# Stepwise replacements in a nanobody against a Bacillales histidine phosphatase family protein

Target, a histidine phosphatase family protein from Bacillales: MSENDLIVVSPTRRTLQTAFIWSNDIQCEKIISPMVSPRLFPQKTEGHTLPCDEIMGIEKIGNEFSTFILDQHSPTDLWTKGINTMPDQEFRILVERLLSCCKQRSKDKVYIVSHDGTITSYRQLISNLSFSREDFLIEGGWVNVQY

Starting nanobody (VHH), numbered sequentially along the chain: EVQLVESGGGLVQPGGSLRLSCAASGRTSSITTMAWFRQAPGQEREFVAGILIRLEAPLYADSVRGRFTNSRDNSKNTLYLQMNSLRAEDTAVYYCAADIDSFFVPPNGPEYLSYWGQGTLVTVSS

This is the structural model for those sequences.
Amino acid sequence: MSENDLIVVSPTRRTLQTAFIWSNDIQCEKIISPMVSPRLFPQKTEGHTLPCDEIMGIEKIGNEFSTFILDQHSPTDLWTKGINTMPDQEFRILVERLLSCCKQRSKDKVYIVSHDGTITSYRQLISNLSFSREDFLIEGGWVNVQY
Amino acid sequence: EVQLVESGGGLVQPGGSLRLSCAASGRTSSITTMAWFRQAPGQEREFVAGILIRLEAPLYADSVRGRFTNSRDNSKNTLYLQMNSLRAEDTAVYYCAADIDSFFVPPNGPEYLSYWGQGTLVTVSS
């Protein structure tokens, strides 16, 4: 990880703390975005996140992670309702916008610090392959994709 | 282009209150971030409070949290800073700042804000 890299991190306490620790010695841009917040996989129209995966309030995030950048580009209601049950067509449109914005920032690598369902949703969308829960990464796992 | 005009500064005793106003004009619908900074003599300009417009999210420096309240009147394009429980160390020139079309810029770095007012002096003294 270098200062030319970008971190996009879910607005949950655990993922924010992970991103903070990972980047402790590196001055790279860190964007907090609800577009990588928890998402059910396989997708459902109803469902609830675990309490440990709740999106932190924006004011608390800004105060505790003041060197991180809050995403103002994504729809603002996502900071409360998230992407957990967002319909797939809407999700695809917003993910493509986010990834396009990341490309335009001319960074070497983009690291998404997120949740297993969300990561799998991104992998499925980027690869155009069908995934299942058996494709979830091992705890602390990572995958490199091209987009 | 955006113009910012601060008002409401003055002399106040410790423990007192003041309300600062920042009136914005020009391309106000394009403003994404507004903030208050302050500069005491011999000091660097420091972040006081900000607001991320689309998120309606106020942010505060630790030194003013709980004493200052940042709020905005959309109909008047005016940012307010309500300052309560004022202390001698709050004495400074207070600047309003803003940026436009910037969706990934933190409000607490002065280098990230393109438009600045001329400042209003707040003096907290007995």

All structures and effects on binding were predicted by computer, not measured.

Step 1. The first replacement was p.Val105Ile, in the binder's CDR3. The starting design had no reliable bound model, so the contacts of Val105 were unknown. The variant was predicted to bind worse and was dropped. It could not be placed reliably either, which left the result unexplained.

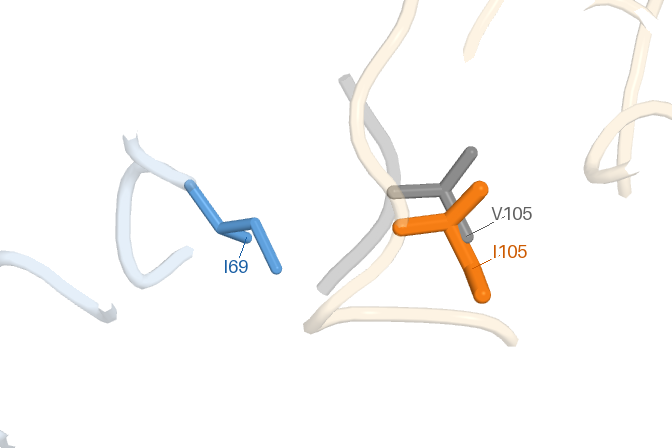
Close-up of p.Val105Ile with target Ile69, showing the old side chain in gray, the new one in orange and the target in blue. The close-ups each come from a single predicted structure, whose polar contacts are dashed; a bond that most other predictions lack is treated as absent in the text.

Step 2. Again from the starting design, p.Phe104Leu exchanged an aromatic CDR3 residue, whose partners were unknown, for a smaller aliphatic one. This variant was expected to be a weaker binder. Its position on the target remained uncertain.

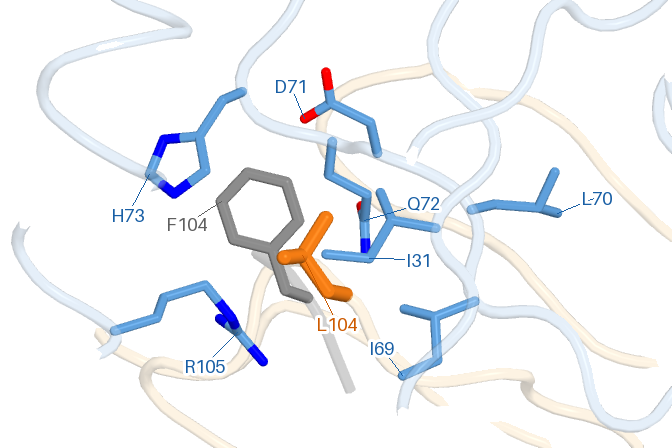
Close-up of p.Phe104Leu with target Ile31, Ile69, Asp71 and Arg105.

Step 3. The replacement p.Asn108Tyr put a large ring at a small polar CDR3 position with no assignable contacts. It was predicted to bind worse than the start, and no dependable model emerged to suggest why.

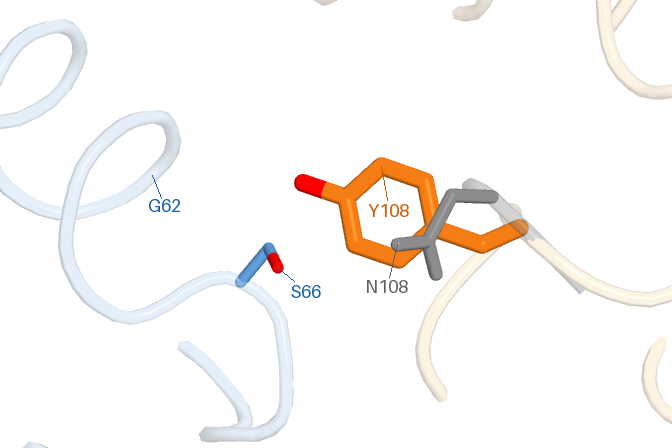
Close-up of p.Asn108Tyr with target Gly62 and Ser66.

Step 4. The pair p.Phe103Pro/p.Asn108Arg added a rigid residue and a positive charge to CDR3, at positions whose contacts were unknown. The result was expected to be a weaker binder. Its binding mode was still unresolved, and the starting design was retained.

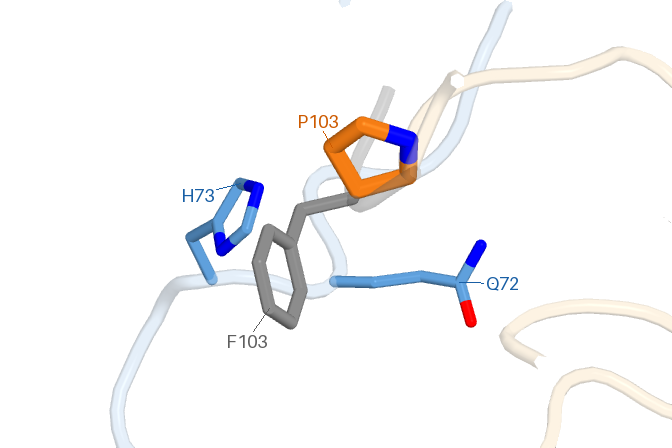
Close-up of p.Phe103Pro with target Gln72 and His73.

Step 5. The pair p.Phe103Pro/p.Pro106Asn in effect moved a proline earlier in CDR3, where neither old residue had known partners. The variant was predicted to bind far better and became the best design so far, now with a well-defined complex. Binder Pro103 made backbone-to-backbone hydrogen bonds with target Gln72 and His73 and rested against His73. Binder Asn106 hydrogen-bonded to the backbone of target Ser66 and packed on Ile69. Moving the proline may have let CDR3 lie along the target's strand. The proline at 103 had not sufficed in step 4, but neither replacement was tested alone.

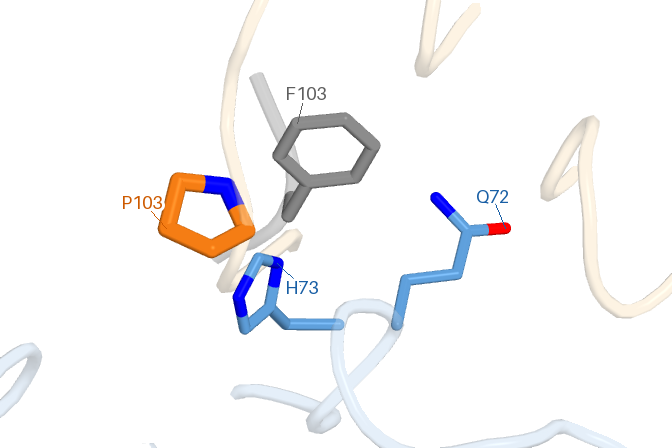
Close-up of p.Phe103Pro with target Gln72 and His73.

Step 6. In p.Thr32Asp/p.Tyr112Phe, the CDR1 threonine had bonded through its backbone to target Gln72, and the CDR3 tyrosine had packed on target Ile69. The pair was predicted to bind worse than the best design so far. Asp32 kept the bond, but Phe112 had no stable contact. Binder Leu55 and Pro103 lost hydrogen bonds to target Gln72 and His73, respectively, and binder Phe104 traded target Leu98 for His73, suggesting a shifted interface.

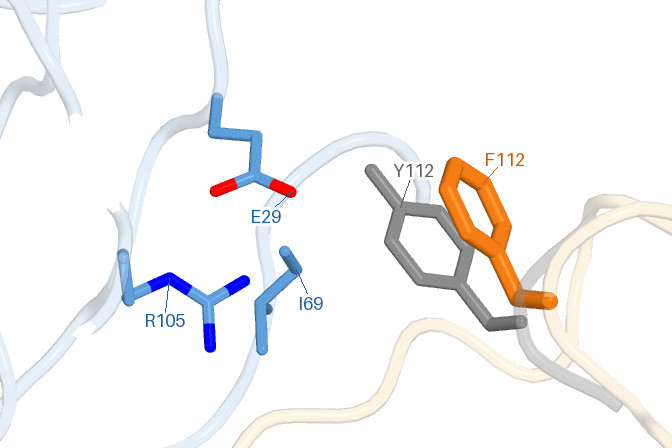
Close-up of p.Tyr112Phe with target Glu29, Ile69 and Arg105.

Step 7. Next came p.Ala57Ser/p.Phe104His. Ala57, in CDR2, had touched target Ile58, while Phe104 had sat among target Ile31, Ile69, Asp71, Leu98, Cys101 and Arg105. This design was expected to be a much weaker binder, and the complex could no longer be modelled reliably. Both replacements put polar groups at largely nonpolar contacts, a plausible cause, although their shares could not be separated.

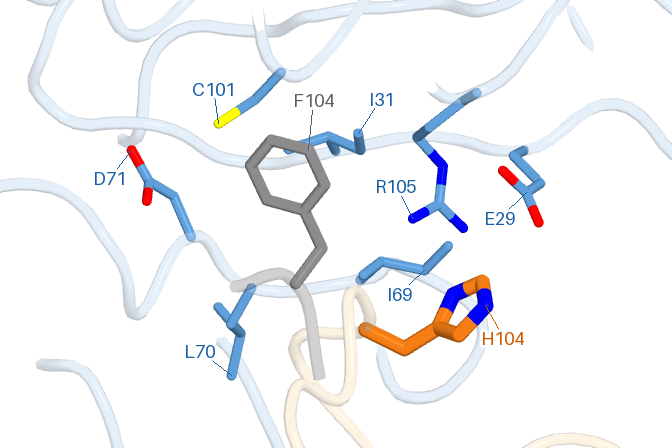
Close-up of p.Phe104His, laid onto the earlier design's pose, with target Ile31, Ile69, Asp71, Cys101 and Arg105.

Step 8. The replacement p.Val105Ile was revisited on the step 5 design, where Val105 paired its backbone with target Leu70 and packed on Leu70 and Gln72. The variant was predicted to bind far worse. No trustworthy placement remained, and the contacts did not explain so large an effect from one added carbon.

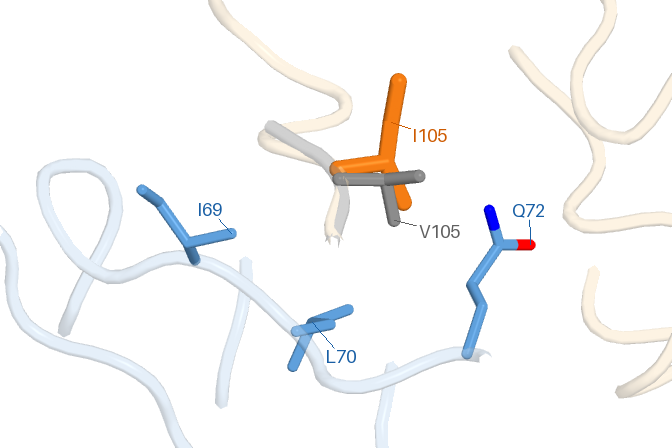
Close-up of p.Val105Ile with target Ile69, Leu70 and Gln72.

Step 9. Applied alone, p.Tyr112Phe removed the hydroxyl from the ring that lay on target Ile69. A weaker binder was expected. Phe112 still touched Ile69, but binder Ile53 lost its backbone hydrogen bond to target Gln72. The hydroxyl had no identified target partner, so any benefit from it may have been indirect.

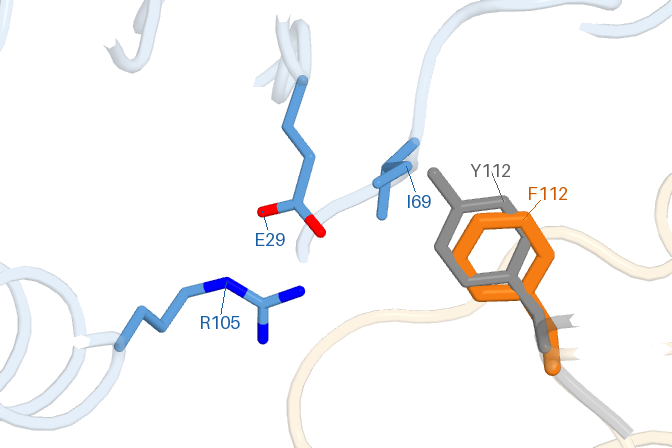
Close-up of p.Tyr112Phe with target Glu29, Ile69 and Arg105.

Step 10. With p.Tyr112Gly, the whole side chain that touched target Ile69 was removed. This design was also predicted to bind worse. Gly112 made no lasting contact, and binder Arg54 and Leu55 each lost an interaction with target Gln72. Together with step 9, this suggested that the complete tyrosine helped to seat the binding loops.

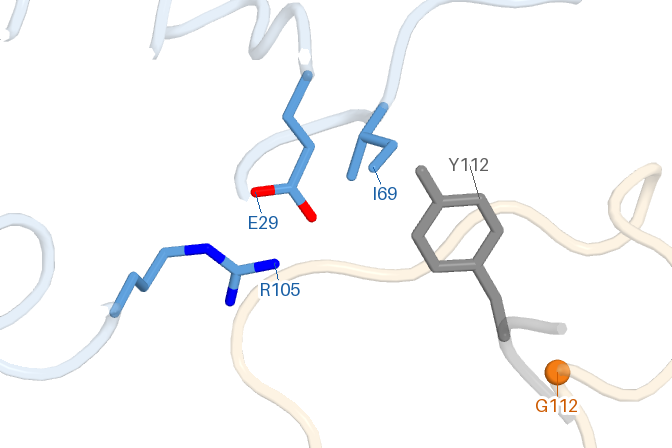
Close-up of p.Tyr112Gly with target Glu29, Ile69 and Arg105.

Step 11. The pair p.Leu55Trp/p.Phe104Tyr enlarged two hydrophobic residues. Leu55, in CDR2, had packed on target Ile58, Gln72, Thr76 and Trp79 and bonded through its backbone to Gln72; Phe104 had filled the pocket described in step 7. The variant was expected to be a far weaker binder. Trp55 lost target Thr76, and Tyr104 lost Leu98, Cys101 and Arg105. Binder Arg54 gained a bond to the backbone of target Ser74, but binder residues 32 and 53 to 55 lost their backbone bonds to Gln72. One or both side chains were probably too large to settle in.

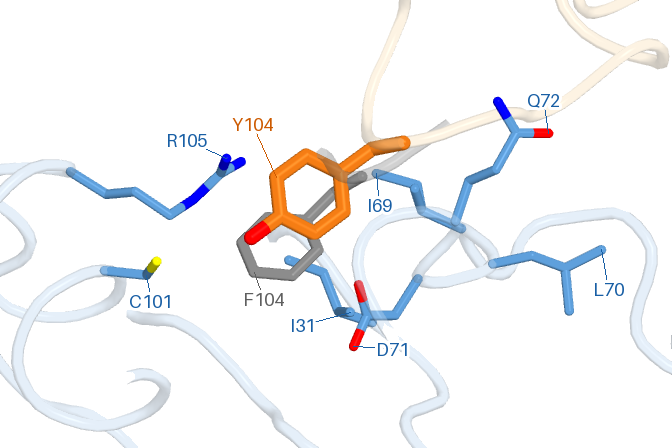
Close-up of p.Phe104Tyr with target Ile31, Ile69, Asp71, Cys101 and Arg105.

Step 12. The replacement p.Ile53Val shortened a CDR2 residue whose backbone bonded to target Gln72. The prediction was that it would bind worse. That bond survived, but binder Val105 and Asn108 stopped packing on target Leu70 and Ser66, respectively. The isoleucine may therefore have supported CDR3 from within the nanobody.

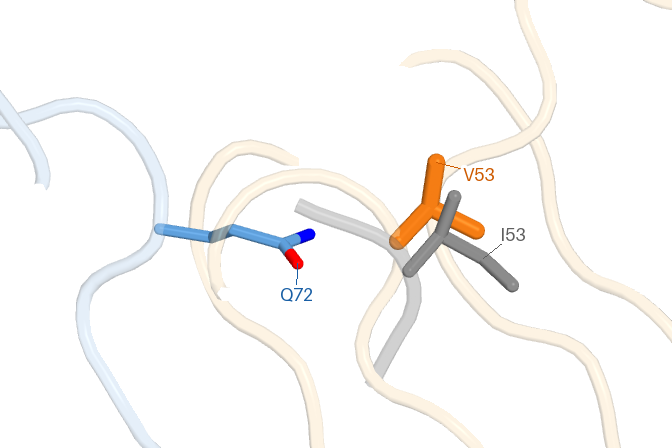
Close-up of p.Ile53Val with target Gln72.

Step 13. In CDR2, p.Leu59Ile changed the branching of a side chain that lay against Glu59 and Gly62 of a target helix. The design was expected to be a weaker binder. Ile59 touched only Gly62, probably because branching nearer the backbone fitted the helix surface less well.

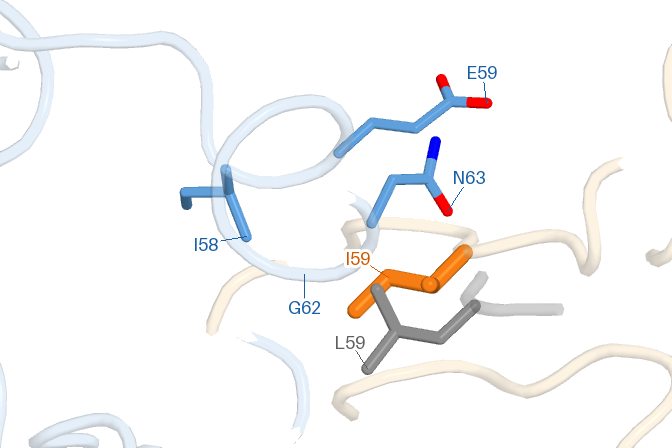
Close-up of p.Leu59Ile with target Ile58, Glu59, Gly62 and Asn63.

Step 14. The neighbouring replacement, p.Pro58Tyr, altered a CDR2 proline that only grazed target Glu59. The variant was predicted to bind much better and became the best design so far. Tyr58 hydrogen-bonded to Glu59 through its backbone. Proline lacks a backbone NH and restricts the chain, so its removal may have mattered more than the new ring, which had no identified contact.

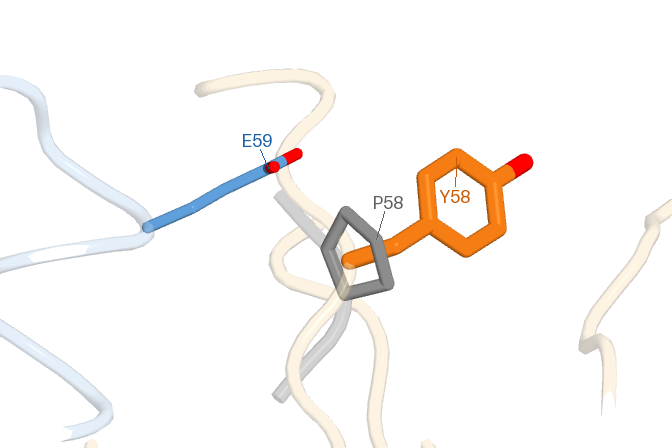
Close-up of p.Pro58Tyr with target Glu59.

Step 15. The pair p.Leu59Ser/p.Asn106Gln shortened the leucine on target Glu59 and Gly62 and lengthened the asparagine, which by then bonded to the backbone of target Ser66 and Phe68 and packed on Ile69. A much weaker binder was expected. Ser59 only brushed target Asn63, while Gln106 kept Ser66 but exchanged Phe68 and Ile69 for Thr67. Binder Asn108 gained a bond to the Ser66 backbone, but binder Thr32, Ile53 and Leu55 lost theirs to target Gln72. Reduced helix packing, the longer amide or both may have displaced the nanobody.

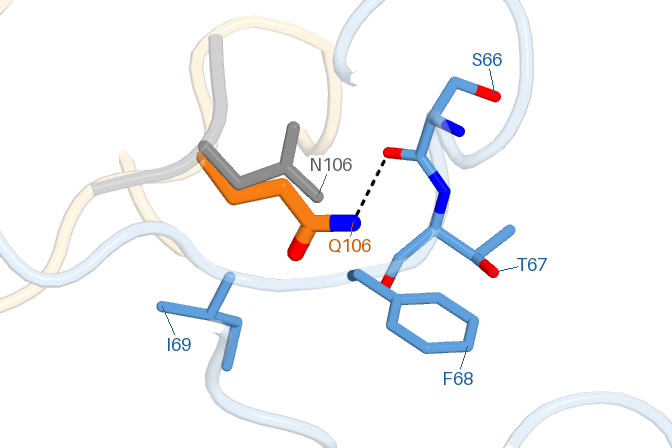
Close-up of p.Asn106Gln with target Ser66, Thr67, Phe68 and Ile69.

Step 16. The pair p.Val105Ile/p.Asn108Arg was applied to the step 14 design, in which Val105 lay against target Leu70 and Gln72 and Asn108 touched target Ser66. It was expected to be a stronger binder and became the best design so far. Ile105 kept the backbone pairing with Leu70 but packed only on Gln72. Arg108 still touched Ser66 and added hydrogen bonds to target Asn63 and the Gly62 backbone. Around target Gln72, bonds from binder Ser102 and the Thr32 side chain replaced backbone bonds from binder residues 32, 53 and 54. The arginine's reach offered a plausible explanation, but neither replacement was isolated here. Both had appeared in variants predicted to bind worse, so context evidently mattered.

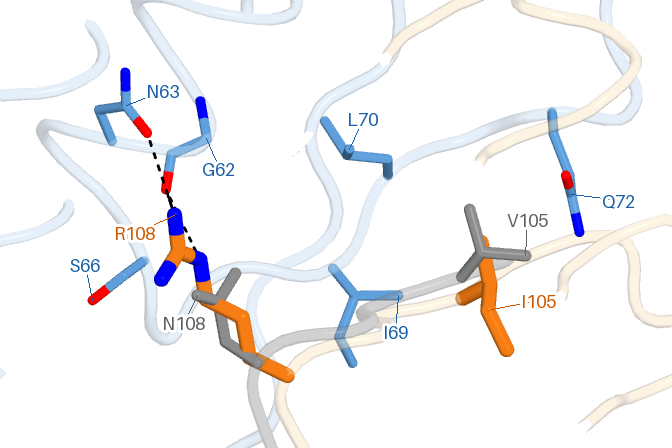
Close-up of p.Val105Ile/p.Asn108Arg with target Gly62, Asn63, Ser66, Leu70 and Gln72.

Step 17. In p.Ala57Val/p.Gly109Asn, the CDR2 alanine had packed on target Ile58, and the CDR3 glycine had no persistent target contact. The variant was predicted to bind far worse. Val57 touched target Glu59 as well as Ile58, and Asn109 found no steady partner. Binder Thr32 lost its bond to target Gln72, and binder Asn106 its bond to the Phe68 backbone. Crowding at position 57 or loss of glycine's flexibility could have been responsible.

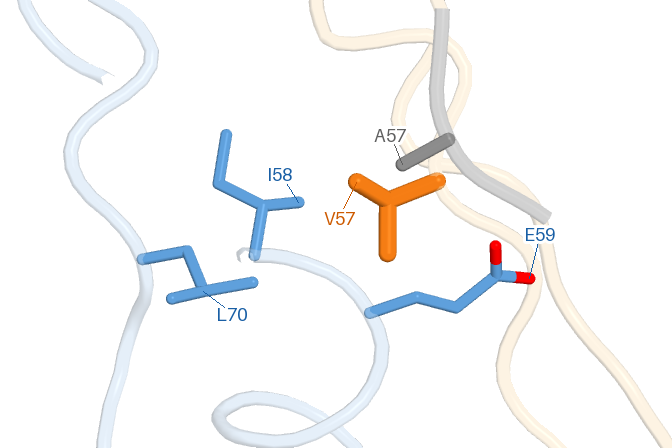
Close-up of p.Ala57Val with target Ile58, Glu59 and Leu70.

The best design overall was that of step 16, carrying p.Pro58Tyr/p.Phe103Pro/p.Val105Ile/p.Pro106Asn/p.Asn108Arg. It had a confidently modelled interface and was predicted to bind far better than the start.

Final sequence: EVQLVESGGGLVQPGGSLRLSCAASGRTSSITTMAWFRQAPGQEREFVAGILIRLEAYLYADSVRGRFTNSRDNSKNTLYLQMNSLRAEDTAVYYCAADIDSPFINPRGPEYLSYWGQGTLVTVSS

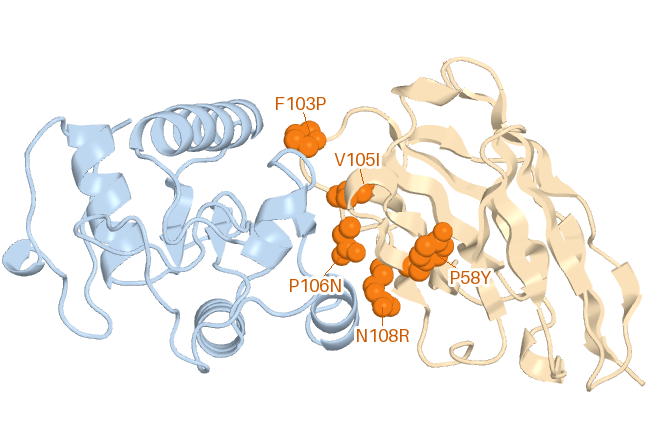
The final complex, with the target in pale blue, the binder in pale orange and the side chains that differ from the start as orange spheres.

Against this target, the predictions favored a CDR3 that followed the exposed backbone from target Ser66 to His73. Binder Pro103 and Ile105 paired with that backbone, the short amide of Asn106 bonded to it, and Tyr112 covered target Ile69. Binder Phe104 filled the largely hydrophobic pocket formed by target Ile31, Asp71, Leu98, Cys101 and Arg105. Target Gln72 drew contacts from all three CDRs, and variants predicted to bind worse often lost some of them.

On the target helix from Ile58 to Asn63, the predictions favored a small residue at binder position 57, tyrosine over proline at 58 and leucine at 59. The long polar side chains of binder Arg108 and framework Arg65 reached target Asn63. Binder Leu55 supplied medium-sized hydrophobic packing against target Ile58, Thr76 and Trp79.

The predictions disfavored trimming binder Ile53 or Tyr112 and changing the branching of Leu59. On the less direct evidence of paired replacements, they also argued against polar rings at binder position 104, extra bulk at 55, changes to Ala57 or Gly109, and a longer amide at 106. Isoleucine at 105 was favored only in a design that also carried Tyr58 and Arg108.